A lysine on one strand of the target offers a binder two kinds of grip: a charged tip for an acidic partner, and a long hydrocarbon stem for a greasy one. It belongs to a FeoA family protein from Thermodesulfobacteriota, and the binder here is a nanobody. Every structure and outcome below reflects how a predictive model sees the interface, and none comes from an experiment.

The target sequence is: MKRMSLADLQRGKKYLITGYRETVSGYGDKLFKMGFVEGTPVQLAPVALKDPVVVEVRGSRIALRKNEAQLVYVKEVSDA

The starting nanobody is: QVQLQESGGGLVQPGGSLRLSCAASGRIFSVDYASWFRQAPGKEREFVAVAGRNEDSSFYADSVQGRFTVSRDDAKNTVYLQMNSLKPEDTAVYYCAIIREDENGKLLRYWGQGTQVTVSS

Predicted complex (target, then binder):
Amino acid sequence: MKRMSLADLQRGKKYLITGYRETVSGYGDKLFKMGFVEGTPVQLAPVALKDPVVVEVRGSRIALRKNEAQLVYVKEVSDA
Amino acid sequence: QVQLQESGGGLVQPGGSLRLSCAASGRIFSVDYASWFRQAPGKEREFVAVAGRNEDSSFYADSVQGRFTVSRDDAKNTVYLQMNSLKPEDTAVYYCAIIREDENGKLLRYWGQGTQVTVSS
């Protein structure tokens, strides 16, 4: 039952943020301010890099190291 | 079958306000997320706002933050978008979307047909 994270995104697919791994460091507040909020659409940015992970969220490109990306949970969303 | 019907669009002067509604019908047992997108001519559909399961889970695109408010009334299966301080760049077709998790844990998104908002003097 491993949850998919921003580290697992595939190019060309669409995802929603579904939560964060619980942390005691307050890093969740930083993720929130960056736009990683539950229900927000996210996808891989169209760049060639795989580390850092570059994602598009609310119209901005944000680079995350893999260990940061692993803290942000996602689910793939399909059109019905 | 889930069907979404937007309403409340129209022509408004800069600085004006509109309230969009999105009524959902069909077999809807729960809605996990409710959102609004918009598409201006010649542009890709862009995210505007999302209302999650709780009141504290609303989130907005930078371009509308502080001017738009999303809300939902789950008893009526309706999503609202209050748009204040409208600008010409808000001109677009506005689409609502609802997202529910299916029995297999997959997120499915349902789109409305859109309602035109035009902000012009």

Numbering runs sequentially along each chain, without an antibody scheme. That lysine is the target's Lys75, and the nanobody's CDR3 loop covers it along with Leu16 and the tail from Val77 to Ala80. CDR1, CDR2 and part of the framework meet the target's stretch from Val37 to Pro41 and its Arg58. Each design makes swaps in the binder and is compared with the parent, the best design so far.

The first swap is F59I in CDR2, where phenylalanine rests against the target's Gly35, Val37, Thr40 and Arg58. The predicted verdict for this variant is an improved binder. Isoleucine keeps Val37 and Arg58, while new hydrogen bonds join binder Asp62 to target Arg58 and Ser60, and binder Gly105 to target Lys75. The smaller side chain may let the nanobody settle closer. This design becomes the parent.

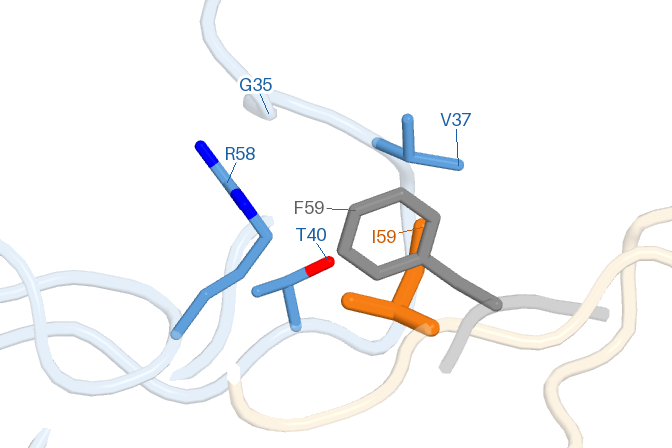
F59I beside Gly35, Val37, Thr40 and Arg58, with the old side chain gray, the new one orange and the target's residues blue. In every panel, a dashed line is a polar contact in that particular model; only those that persist from model to model count as bonds in the text.

E101W replaces the CDR3 glutamate that forms a salt bridge with the target's Lys75. If it is introduced, predicted binding is greatly impaired. The model no longer places the nanobody with confidence. Tryptophan removes the charge pairing and adds a bulky ring, and either could be responsible.

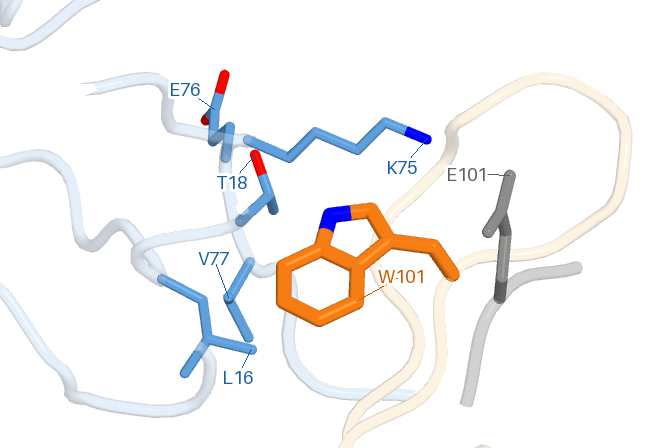
E101W laid onto the parent's pose, near Leu16, Thr18 and Lys75.

The next design combines D56W, S57R and L108D. The two CDR2 residues have no lasting hold on the target, and Leu108 in CDR3 only grazes its Ser78 and Ala80. Here the swaps lower predicted binding. Trp56 stays unengaged, Arg57 brushes the target's Val37, and Asp108 grazes what leucine did. These faint contacts do not explain the decline.

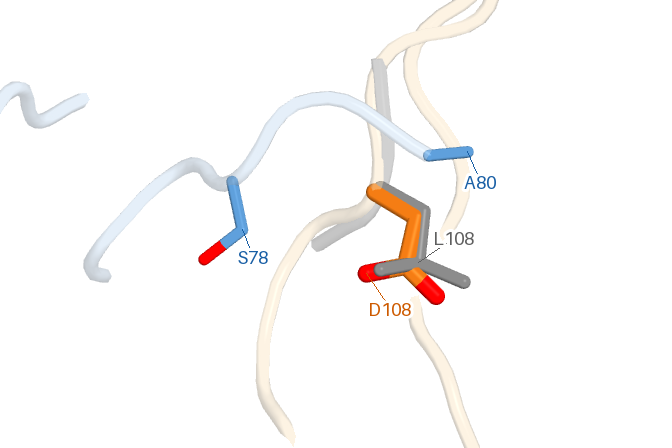
L108D beside the target's Ser78 and Ala80.

L108F puts a ring at that same lightly engaged position. The model's verdict is an equivalent binder, so the parent stays. Phenylalanine lies more fully against the target's Ser78 and Ala80, but binder Arg109 loses its salt bridge with target Asp79. The gain and loss may cancel.

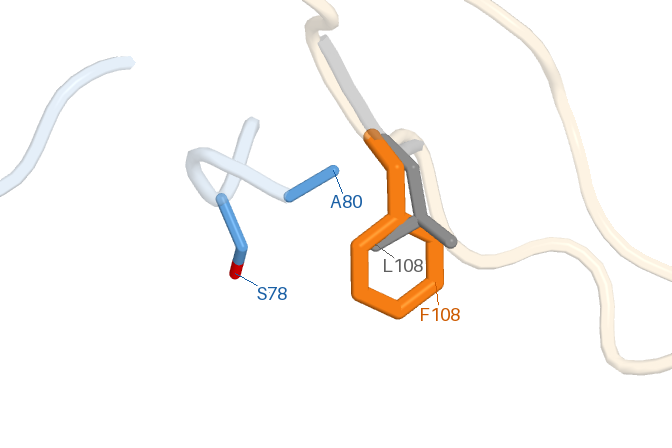
L108F beside the target's Ser78 and Ala80.

Now L108F is paired with G105T, at the CDR3 glycine whose backbone hydrogen-bonds to the target's Lys75. With both introduced, the forecast for binding is impairment. Thr105 keeps that bond, and Phe108 packs only on Ser78. Since L108F alone is neutral, suspicion falls on threonine, whose branched side chain may restrict a loop shape that glycine adopts easily.

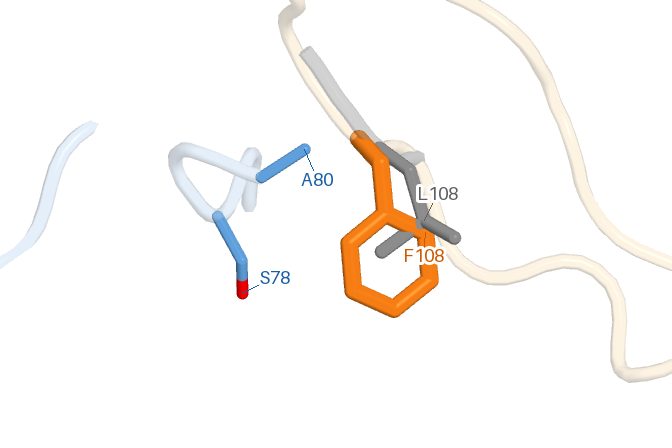
L108F, in the design with G105T, beside Ser78 and Ala80.

I99P, G105S and Y110R all fall in CDR3. In the parent, Ile99 leans on the target's Leu16 and Val77, Gly105 bonds to Lys75, and Tyr110 covers Ala80. Here predicted binding drops sharply, and no reliable placement emerges. Proline could distort the base of the loop, but its effect cannot be separated from those of the other swaps.

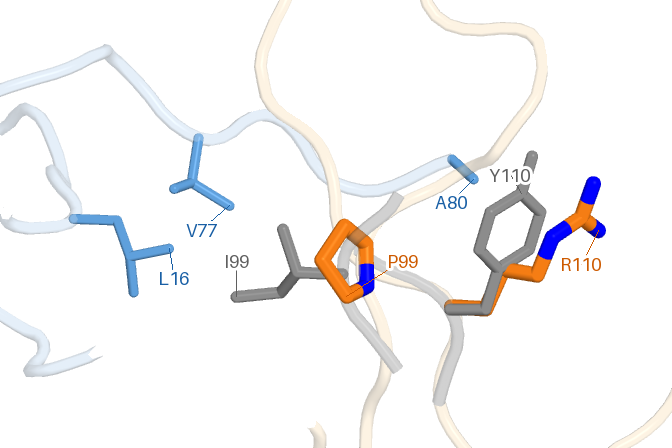
I99P and Y110R laid onto the parent's pose, near Leu16, Val77 and Ala80.

Y110S alone removes the ring that covers the target's Ala80. The computed verdict is an impaired binder. Serine hardly reaches Ala80, and binder Asp62 loses its hydrogen bonds to target Arg58 and Ser60. Those bonds lie in another part of the interface, and the local contacts do not explain their loss.

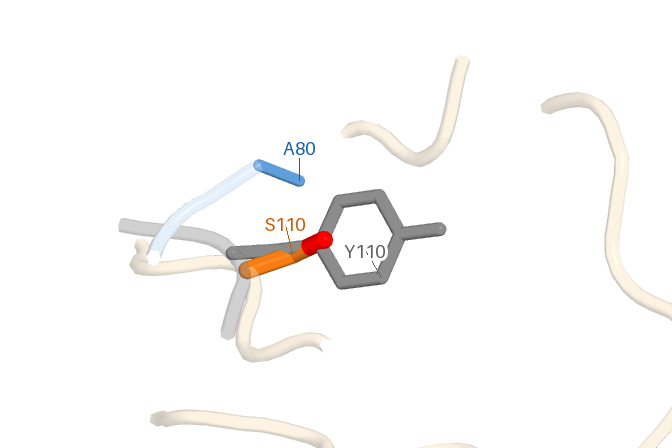
Y110S beside the target's Ala80.

L108I reshapes the leucine that skims the target's Ser78 and Ala80. If it is introduced, the expected result for binding is no change. Isoleucine packs on Ala80, and framework Phe37 picks up the target's Pro41. Extra packing at this edge seems to be worth little, and the parent is kept.

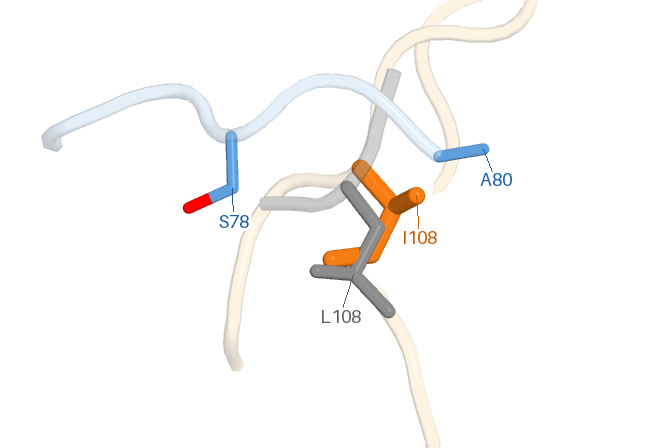
L108I beside the target's Ser78 and Ala80.

Y33M, G105R and L107D come together. Tyr33 in CDR1 lies across the target's Leu16, Glu38 and Gly39 and hydrogen-bonds to Glu38. Gly105 bonds to Lys75, while Leu107 nestles among Leu16, Lys75 and Val77 and pairs its backbone with Ser78. Here the swaps cut predicted binding severely, leaving the docking uncertain. Losing the tyrosine ring and putting a charge on an oily patch are both plausible causes, though neither is isolated.

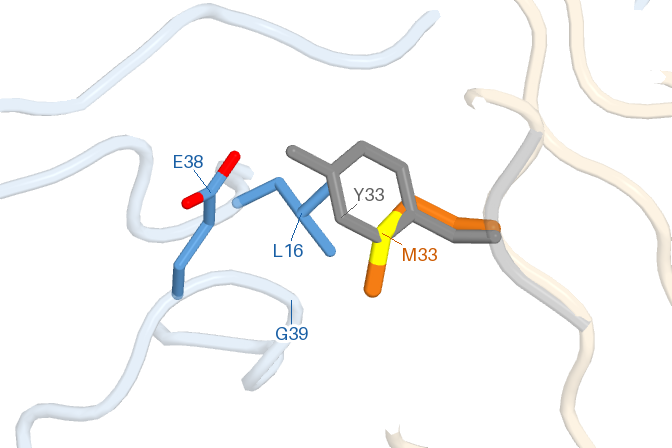
Y33M laid onto the parent's pose, near Leu16, Glu38 and Gly39.

I59S and I99V shrink two isoleucines, the first touching the target's Val37 and Arg58, the second its Leu16 and Val77. The predicted verdict is an improved binder. Ser59 keeps Val37 and gains a hydrogen bond to Thr40, while Val99 keeps Leu16. A small hydroxyl group plausibly suits a spot beside threonine, although the credit belongs to the pair. Both swaps pass into the new parent.

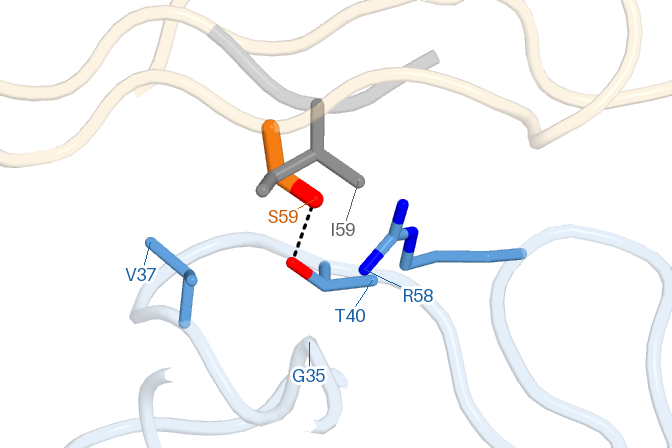
I59S among the target's Gly35, Val37, Thr40 and Arg58.

Next come Y33R, D56A and L107R. Tyr33 covers the target's Leu16, Glu38 and Gly39, Asp56 just brushes Phe32, and Leu107 occupies its patch by Leu16, Lys75 and Val77. If these are introduced, predicted binding is heavily impaired. The nanobody docks differently: Arg33 meets Val37, Glu38 and Thr40, Arg107 moves to Phe32 and Lys33, and Ala56 has no regular partner. Both arginines end up near the like charge of the target's Arg58. Their new hydrogen bonds apparently cannot replace the original packing.

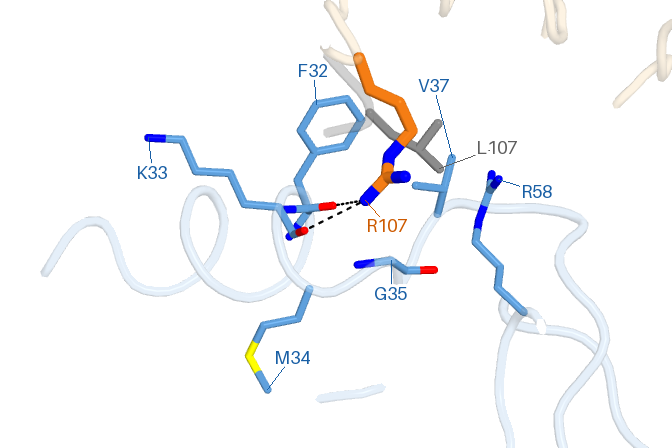
L107R near Phe32, Lys33 and Arg58, with the old binder laid onto the new pose.

F29S and A34L change CDR1 residues with no consistent target contact, and the accompanying V50L changes a CDR2 valine that sits on the target's Gly39. Here the swaps raise predicted binding. Ser29 and Leu34 remain out of contact, Leu50 still sits on Gly39, and binder Val99 now reaches target Val77. The benefit may come indirectly, through how the loops are supported, but no single swap can claim it. All three are carried forward.

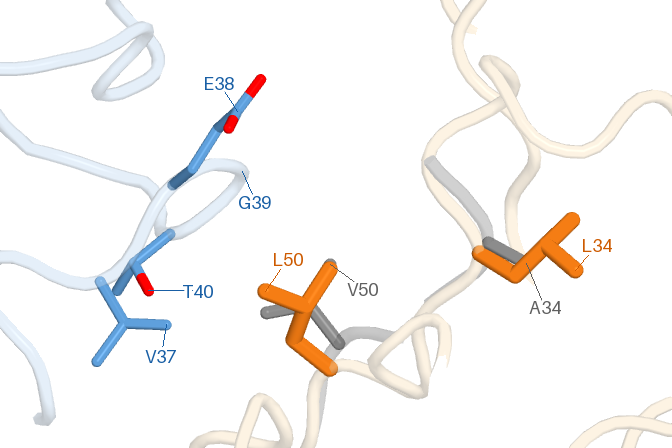
V50L and A34L, shown with the target's stretch from Val37 to Thr40.

L107E puts an acid in place of the leucine packed against the target's Leu16, Lys75 and Val77. The modelled verdict is an impaired binder. Glutamate forms a salt bridge with Lys75 and keeps Val77 and the backbone pairing with Ser78. However, it gives up Leu16, and binder Gly105 loses its bond to Lys75. Hydrophobic cover seems to matter more here than an added charge pair.

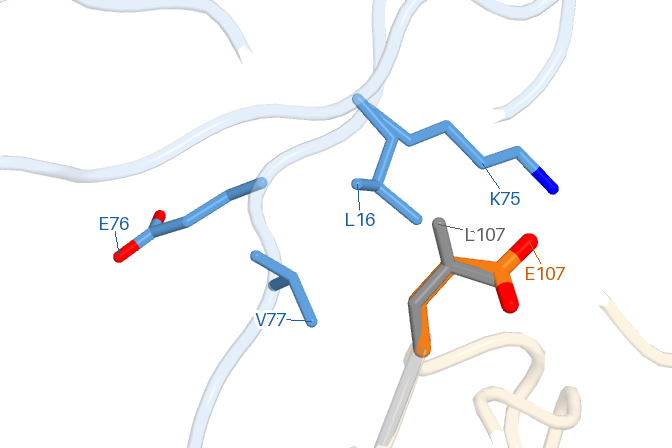
L107E among the target's Leu16, Lys75, Glu76 and Val77.

Y110D again replaces the tyrosine over the target's Ala80. If it is introduced, binding is predicted to stay about the same, and the parent stands. Aspartate makes only glancing contact, as serine did in an earlier parent. The ring is therefore dispensable in this setting, and the Ala80 contact does not explain why the two swaps fare differently.

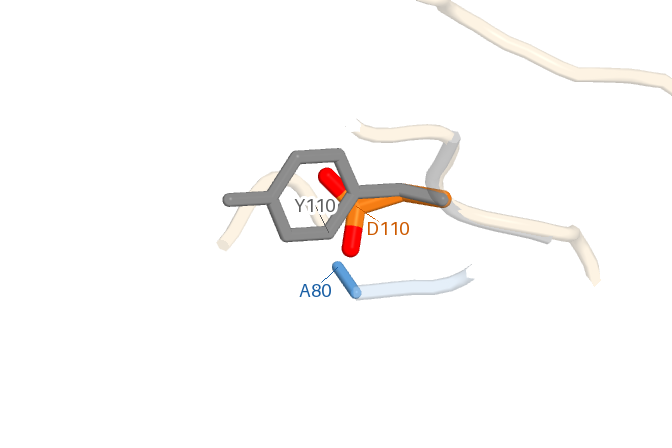
Y110D beside the target's Ala80.

L50N, S57T and L108I alter the leucine on the target's Gly39, a serine that skims Val37, and the leucine at the fringe of Ser78 and Ala80. Here the swaps keep predicted binding steady. Asn50 stays on Gly39 and hydrogen-bonds to the Glu38 backbone, Thr57 brushes Phe32 and Val37, and Ile108 packs on Ala80. These positions appear tolerant, and the parent is unchanged.

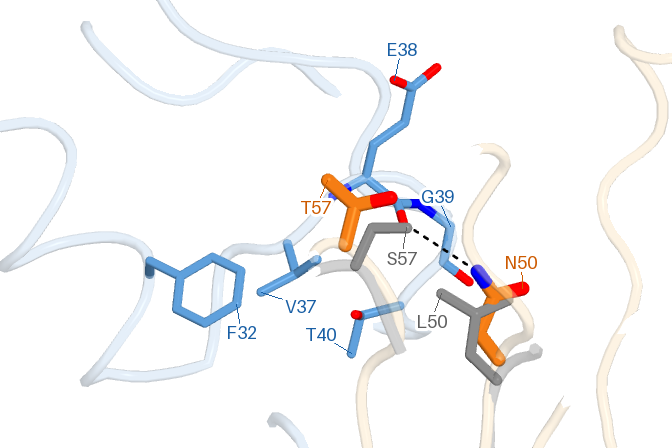
L50N and S57T near the target's Phe32, Val37, Glu38 and Gly39.

L50S changes only the leucine resting on the target's Gly39. The predicted verdict is an equivalent binder, so leucine stays. Serine trades packing for a hydrogen bond to the Gly39 backbone. Glycine leaves its backbone exposed, which may be why greasy and polar partners both serve.

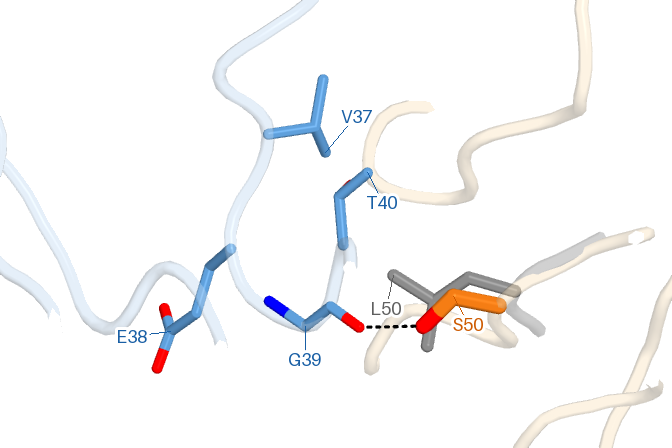
L50S beside the target's Glu38, Gly39 and Thr40.

N54T and S59F both lie in CDR2, where Asn54 has no stable partner and Ser59 touches the target's Val37 and bonds to Thr40. If both are introduced, the expected verdict for binding is impairment. Thr54 remains free, and Phe59 spreads over Phe32, Gly35, Val37 and Arg58 without the Thr40 bond. Binder Phe47 also loses target Thr40, and binder Asp62 loses its backbone bond with Arg58. Taken with the first design, this suggests that a ring at 59 crowds out its neighbors' contacts.

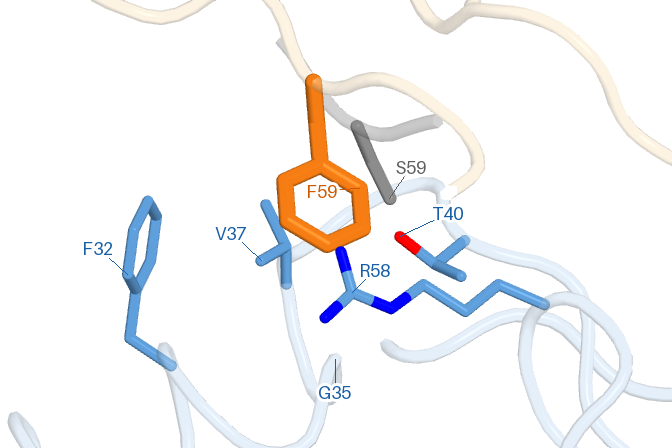
S59F among the target's Phe32, Gly35, Val37, Thr40 and Arg58.

L50V and L108S shorten the leucine on the target's Gly39 and the one grazing Ser78 and Ala80. Here predicted binding holds steady. Valine still packs on Gly39, and serine lightly touches Val77, Ser78 and Ala80. This hints that leucine at 50 was not the main source of the earlier three-swap gain. The parent is retained.

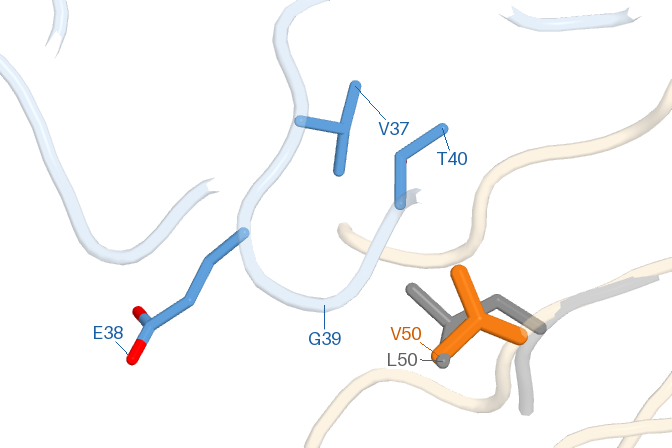
L50V beside the target's Glu38, Gly39 and Thr40.

The best design overall carries F29S, A34L, V50L, F59S and I99V. It is predicted to bind far better than the starting nanobody, with a confidently modelled interface.

Its sequence is: QVQLQESGGGLVQPGGSLRLSCAASGRISSVDYLSWFRQAPGKEREFVALAGRNEDSSSYADSVQGRFTVSRDDAKNTVYLQMNSLKPEDTAVYYCAIVREDENGKLLRYWGQGTQVTVSS

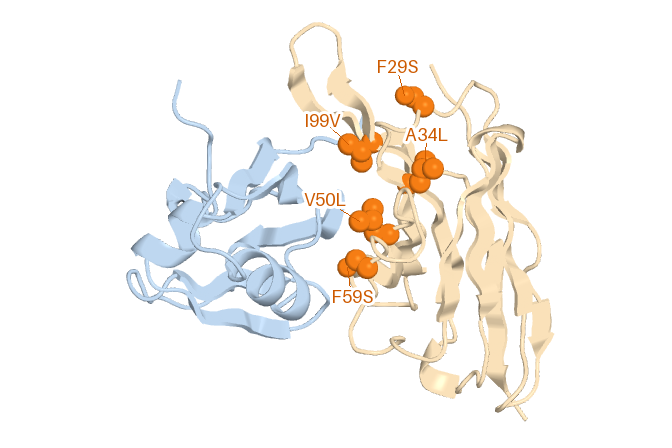
The final complex, with the target pale blue, the binder pale orange and side chains that differ from the start as orange spheres.

For this target, the predictions favor an acid at binder position 101 to pair with Lys75, and hydrophobic cover over Leu16 and Val77 from binder Leu107 and Val99. They favor keeping a flexible glycine at 105, and tyrosine at 33 across Leu16, Glu38 and Gly39, although neither is ever swapped alone. The backbones of binder residues 107 and 109 hold the target's tail, helped by Trp111 at Asp79. Elsewhere, framework Phe37 and Phe47 cover the target's Pro41, and Asp62 engages its Arg58 and Ser60. Position 59 does best with a small side chain, ideally one that can hydrogen-bond to Thr40. Positions 50 and 108 accept varied chemistry, while 110 gives mixed results. The predictions argue against a ring at 59, tryptophan at 101, a charge at 107, and giving up established packing merely to gain another polar bond.